Researcher: How does a nanobody hold a site where hydrophobic side chains lie among charges of both signs and exposed loop backbone? That is the problem posed by this phage head-tail joining protein from Roseobacteraceae.

The target sequence is: MGEALRHFPLENGLTDNSRDVIDLTAVLRVGNAEPSSVGGSTWNSRLAVDKAQAHVSHSAYPELEIKVGDKLRAVERPGEPWFEVLSINDRMQGRLIVELGEA

The starting nanobody is: EVQLVESGGGLVQPGGSLRLSCAASGFTLNDYHMSWVRQAPGKGLEWVATIYRGTDITDYVDSVKGRFTISRDNAKKSLYLQMNSLRAEDTAVYYCAAKKDVKLDGDLNFDYRGQGTLVTVSS

Modeller: It has to cover the nonpolar surface while finding partners for the polar groups it buries. Here CDR2 lies across the target's Arg6, Phe8 and Asp20 to Ile22, while CDR3 meets the loop around Thr15 and a patch around Trp82. All structures and outcomes here are computed, with no binding measured. Each trial is compared with the parent sequence, the best design so far.

Researcher: What happens with isoleucine 57 to glutamate in CDR2, plus lysine 100 to leucine and valine 102 to methionine in CDR3?

Modeller: Predicted affinity is far lower, with no reliable pose. Ile57 had covered the target's Arg6, Val21 and Ile22, Lys100 grazed Thr15 and Asn17, and Val102 hydrogen-bonded to Thr15 through its backbone. Burying glutamate could be costly, but the changes aren't separated.

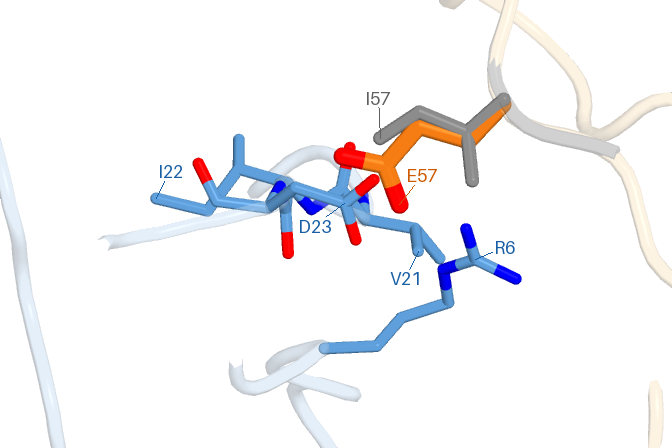
Isoleucine 57 to glutamate near target Arg6, Val21 and Ile22, with the old side chain gray, the new orange and the target blue. Each close-up shows one of several predicted models, with close polar atoms joined by dashes; only those that persist from model to model count as bonds in the text.

Researcher: And lysine 103 to leucine with leucine 104 to phenylalanine, in CDR3?

Modeller: The pair ranks far worse. Lys103 had rested on the target's Leu14, and Leu104 on Phe8, Leu10, Lys71 and Trp82. The variant's placement is uncertain, so its contacts offer no explanation.

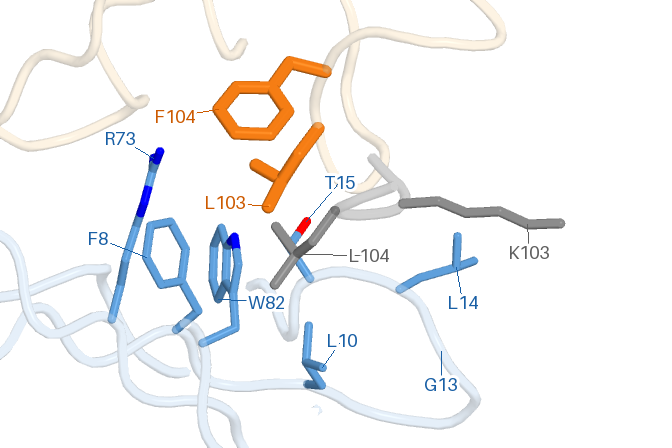
Lysine 103 to leucine and leucine 104 to phenylalanine, near target Phe8, Leu14 and Trp82.

Researcher: What about isoleucine 57 to tryptophan alone?

Modeller: The modelled interaction gets much weaker, leaving no dependable pose. An indole is probably too bulky where isoleucine fits against the target's Arg6, Val21 and Ile22.

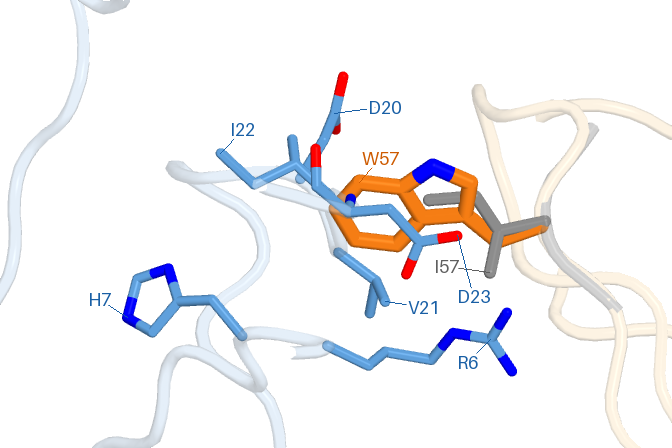
Isoleucine 57 to tryptophan, near target Arg6, Val21 and Ile22.

Researcher: Take tyrosine 52 to arginine and aspartate 59 to serine in CDR2, with valine 102 to isoleucine.

Modeller: That is predicted to weaken binding greatly, and no clear pose emerges. It removes a ring from the target's Phe8 and Val21, deletes salt bridges to Arg6 and Arg73, and adds bulk beside Thr15. Any of these could contribute.

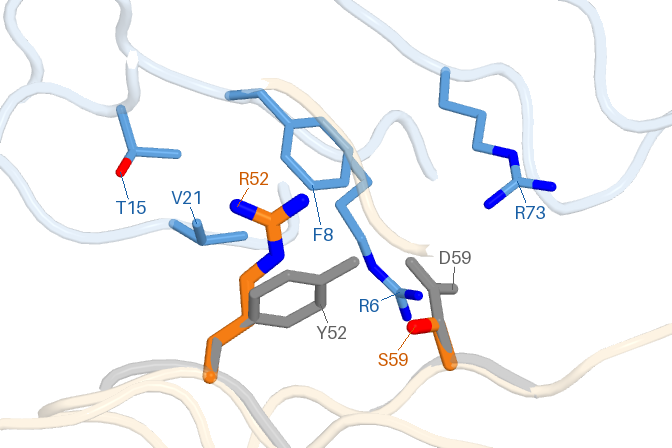
Tyrosine 52 to arginine and aspartate 59 to serine, near target Arg6, Phe8 and Arg73.

Researcher: How does leucine 104 to tyrosine fare?

Modeller: It ranks worse and cannot be placed reliably. The target patch formed by Phe8, Leu10, Lys71 and Trp82 may accommodate leucine more easily than a longer, hydroxyl-tipped ring.

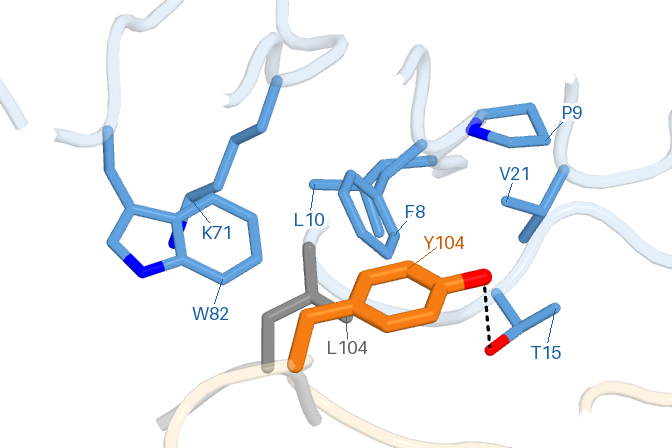
Leucine 104 to tyrosine, near target Phe8, Leu10, Lys71 and Trp82.

Researcher: And tyrosine 52 to phenylalanine?

Modeller: Predicted affinity is much lower, and the pose becomes uncertain. Only a hydroxyl is removed, and tyrosine's packing against the target's Phe8 and Val21 doesn't explain so large an effect.

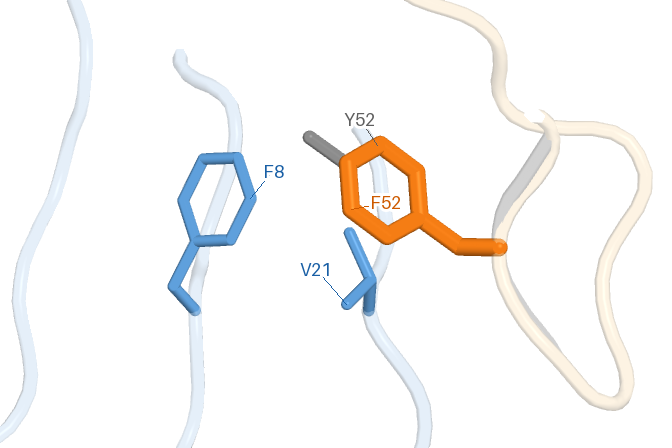
Tyrosine 52 to phenylalanine, near target Phe8 and Val21.

Researcher: What of isoleucine 57 to tryptophan with lysine 103 to tryptophan?

Modeller: This is expected to reduce affinity. Large rings replace the side chains that met the target's Val21 region and Leu14. Crowding is plausible, though there is no trustworthy pose to show it.

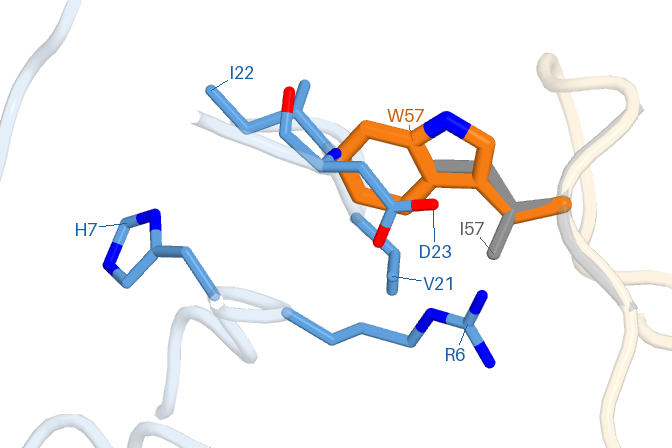
Isoleucine 57 to tryptophan, near target Arg6, His7 and Val21.

Researcher: And tyrosine 52 to tryptophan?

Modeller: It ranks far worse, again without a settled pose. Since phenylalanine also fares poorly, aromatic character alone seems insufficient beside the target's Phe8 and Val21.

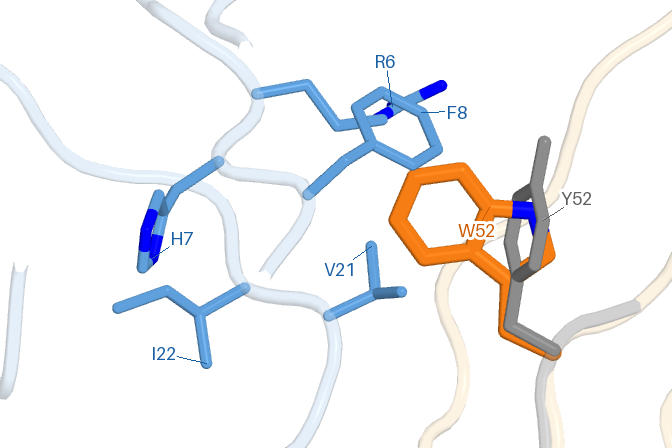
Tyrosine 52 to tryptophan, near target Arg6, Phe8 and Val21.

Researcher: What about aspartate 101 to arginine with lysine 103 to leucine, both in CDR3?

Modeller: The modelled interaction gets stronger, and both enter the parent sequence. Asp101 had hydrogen-bonded to the target's Asn17. Arg101 instead forms a salt bridge with Glu11 and hydrogen bonds to the backbone of Glu11 and Thr15. Both positions still touch target Leu14. Arginine's reach and charge plausibly suit this loop, although its effect isn't isolated.

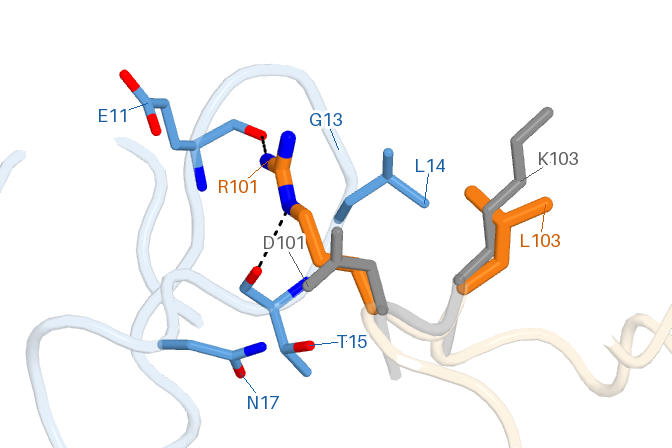
Aspartate 101 to arginine and lysine 103 to leucine, near target Glu11, Leu14 and Thr15.

Researcher: Now take glycine 54 to histidine in CDR2, with lysine 99 to serine and arginine 101 to asparagine in CDR3.

Modeller: Predicted affinity is higher, so all three are kept. Where glycine only brushed the target's Asp20, His54 lies against it and hydrogen-bonds to it. Asn101 trades arginine's contacts for hydrogen bonds to Thr15 and Asn17, while position 99 has no stable contact either way. Elsewhere, the binder's Val102 gains target Phe8, and its His33 loses Thr15 and Asn17. The new Asp20 contact may outweigh the losses.

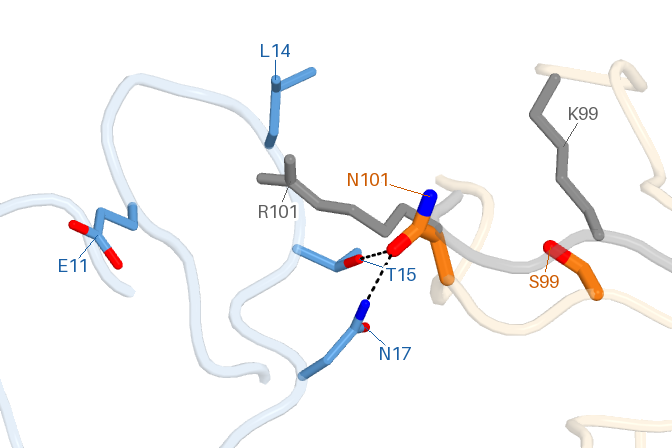
Arginine 101 to asparagine and lysine 99 to serine, with target Glu11, Thr15 and Asn17.

Researcher: And arginine 53 to proline, isoleucine 57 to valine and aspartate 59 to alanine, all in CDR2?

Modeller: Together they rank far worse, with no credible pose. Arg53 had bonded to the target's Asp20 and Asn17 backbone, and Asp59 to Arg6 and Arg73. Losing those charges, constraining the loop and trimming the packing at Val21 could each hurt.

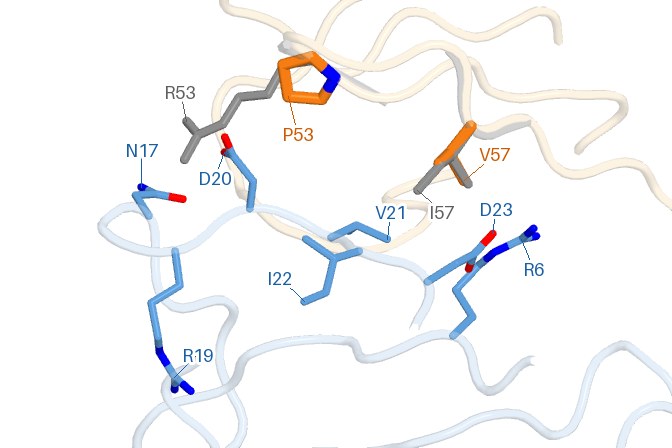
Arginine 53 to proline and isoleucine 57 to valine, near target Asn17, Asp20 and Val21.

Researcher: What does valine 102 to methionine do alone?

Modeller: It is expected to enhance affinity and is carried forward. Valine lay against the target's Phe8 and Thr15, whereas Met102 makes backbone hydrogen bonds with Thr15. The binder's His33 regains Thr15 as Asn101 loses it, and Asn101 and Leu103 settle against target Leu14. Since methionine's bonds use its backbone, the benefit may come from how the loop sits.

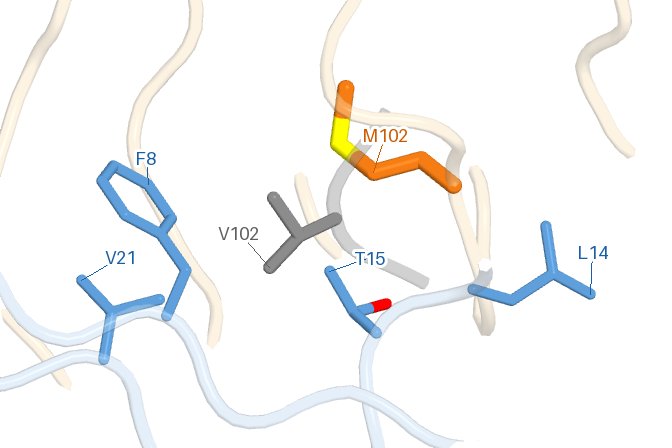
Valine 102 to methionine, near target Phe8, Leu14 and Thr15.

Researcher: How about tyrosine 52 to leucine with arginine 53 to histidine?

Modeller: The modelled interaction gets far weaker, and the nanobody sits differently. Leu52 meets the target's Lys71 and Trp82 instead of Phe8 and Val21. His53 leaves Asn17 and Asp20 and merely grazes target Ala103. The original pair probably helps set the orientation.

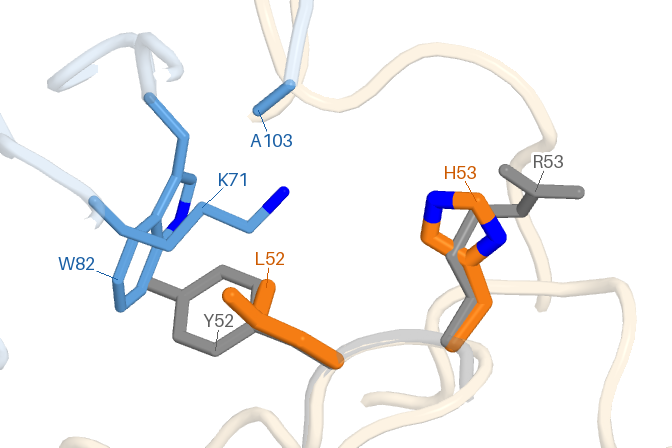
Tyrosine 52 to leucine and arginine 53 to histidine, with target Lys71, Trp82 and Ala103.

Researcher: And reverting histidine 54 to glycine and serine 99 to lysine?

Modeller: Predicted affinity is far lower. Position 54 loses its hydrogen bond and packing with the target's Asp20, while 99 still has no steady partner. That points to histidine, though an indirect role for serine remains possible.

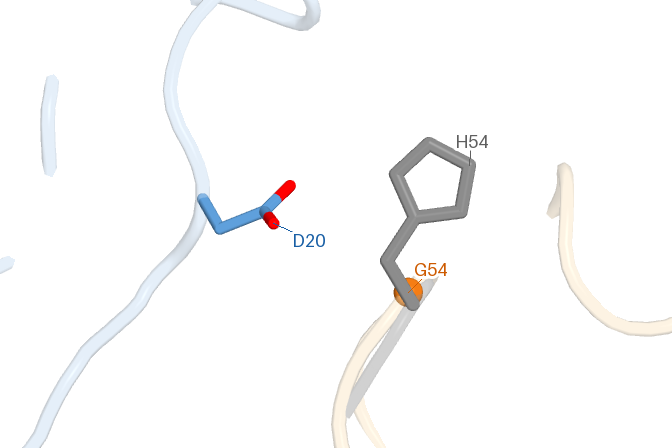
Histidine 54 to glycine, beside target Asp20.

Researcher: What about arginine 53 to tyrosine, asparagine 101 to threonine and leucine 104 to phenylalanine?

Modeller: This trial ranks far worse. Tyr53 keeps the bond to the target's Asn17 backbone but lacks the Asp20 salt bridge. Thr101 retains Leu14 but loses its Asn17 hydrogen bond, and Phe104 loses Phe8. No single loss can be blamed.

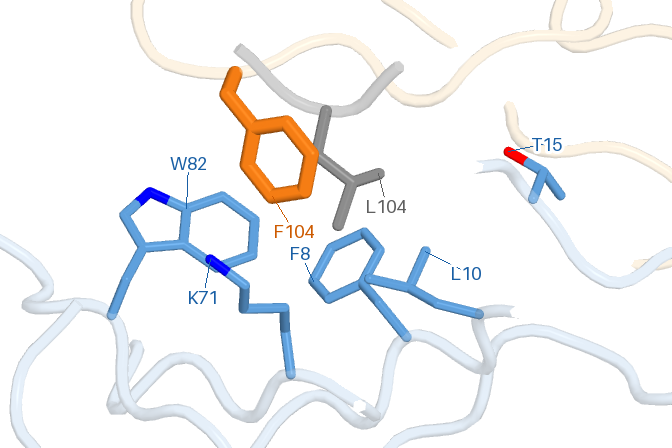
Leucine 104 to phenylalanine, with target Phe8, Leu10, Lys71 and Trp82.

Researcher: And asparagine 101 to arginine with leucine 103 to lysine?

Modeller: These are predicted to strengthen binding, and both join the parent sequence. Arg101 gives up asparagine's bond to the target's Asn17 but restores the Glu11 salt bridge and the bonds to the Glu11 and Thr15 backbone, a likely source of the gain. Lys103 touches Leu14 as leucine did. Meanwhile, the binder's Arg53 exchanges its Asp20 salt bridge for another hydrogen bond to Asn17.

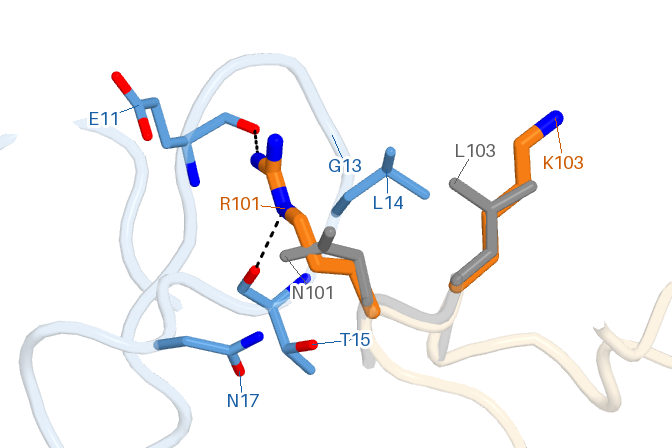
Asparagine 101 to arginine and leucine 103 to lysine, near target Glu11, Leu14 and Thr15.

Researcher: What does leucine 104 to phenylalanine do by itself?

Modeller: Predicted affinity is about the same, so leucine stays. The ring keeps the target's Phe8, Leu10 and Trp82 and swaps Lys71 for Thr15, apparently an even trade. The earlier losses involving phenylalanine may therefore reflect its accompanying changes or a different parent sequence.

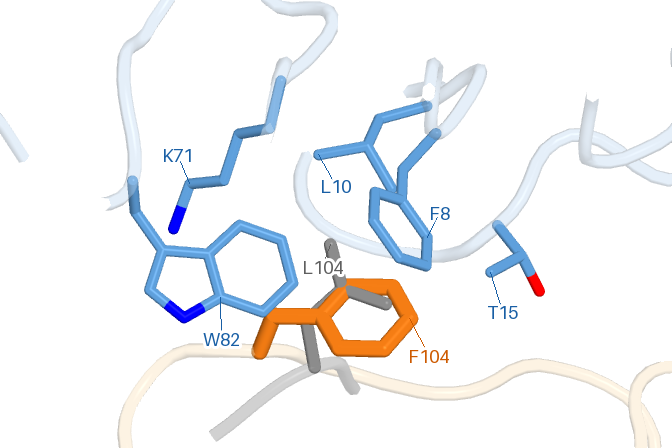
Leucine 104 to phenylalanine, with target Phe8, Thr15, Lys71 and Trp82.

Researcher: And isoleucine 57 to glutamine with methionine 102 to threonine?

Modeller: That is expected to reduce affinity sharply. Gln57 gains a hydrogen bond to the target's Arg6 but loses Ile22. Thr102 preserves the backbone bonds to Thr15, and the binder's Arg53 loses its added bond to Asn17. Poorer nonpolar packing is a possible cause, but neither change is isolated.

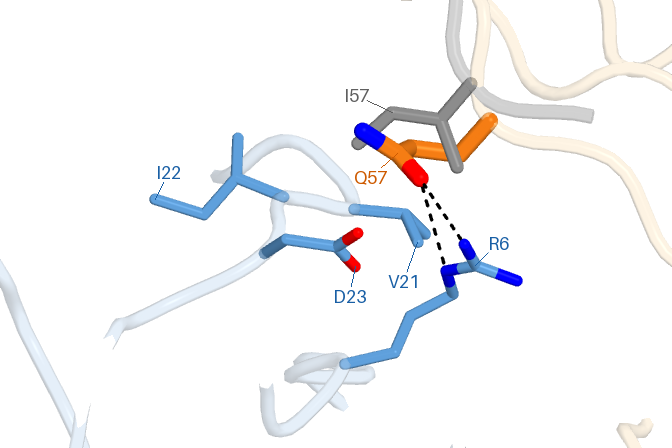
Isoleucine 57 to glutamine, near target Arg6, Val21 and Ile22.

Researcher: Which design ranks best overall?

Modeller: The one carrying glycine 54 to histidine, lysine 99 to serine, aspartate 101 to arginine and valine 102 to methionine. It ranks far better than the start, with a confidently predicted interface.

Its sequence is: EVQLVESGGGLVQPGGSLRLSCAASGFTLNDYHMSWVRQAPGKGLEWVATIYRHTDITDYVDSVKGRFTISRDNAKKSLYLQMNSLRAEDTAVYYCAASKRMKLDGDLNFDYRGQGTLVTVSS

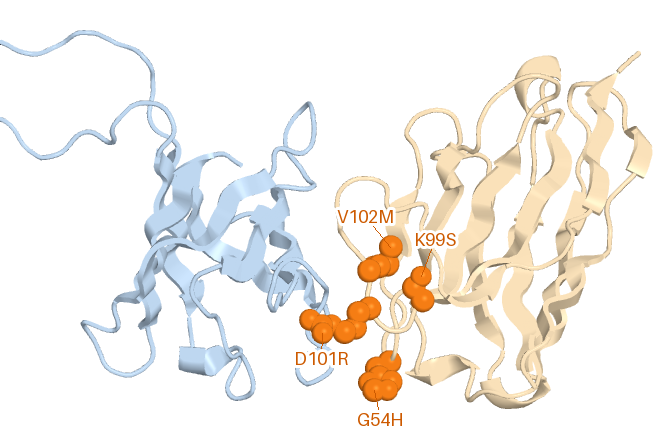
The final complex, with the target pale blue, the binder pale orange and side chains that differ from the start as orange spheres.

Researcher: So what does this target want from a binder?

Modeller: In CDR2, the predictions favor tyrosine specifically at 52, against the target's Phe8 and Val21, and a compact, nonpolar isoleucine at 57, against Val21 and Ile22. Around them they favor polar partners: Arg53 for target Asn17, His54 for Asp20 and Asp59 for Arg6, though that evidence comes from combined changes.

In CDR3, they favor a long, positive Arg101 reaching the target's Glu11, Met102 with its backbone paired to Thr15, and leucine or phenylalanine at 104 on the Trp82 patch. Either lysine or leucine at 103 can cover target Leu14.

They argue against replacing the binder's Tyr52, even with another aromatic, and against tryptophan at 57 or tyrosine at 104. Less directly, they also disfavor making 57 polar or stripping the charges from 53 and 59.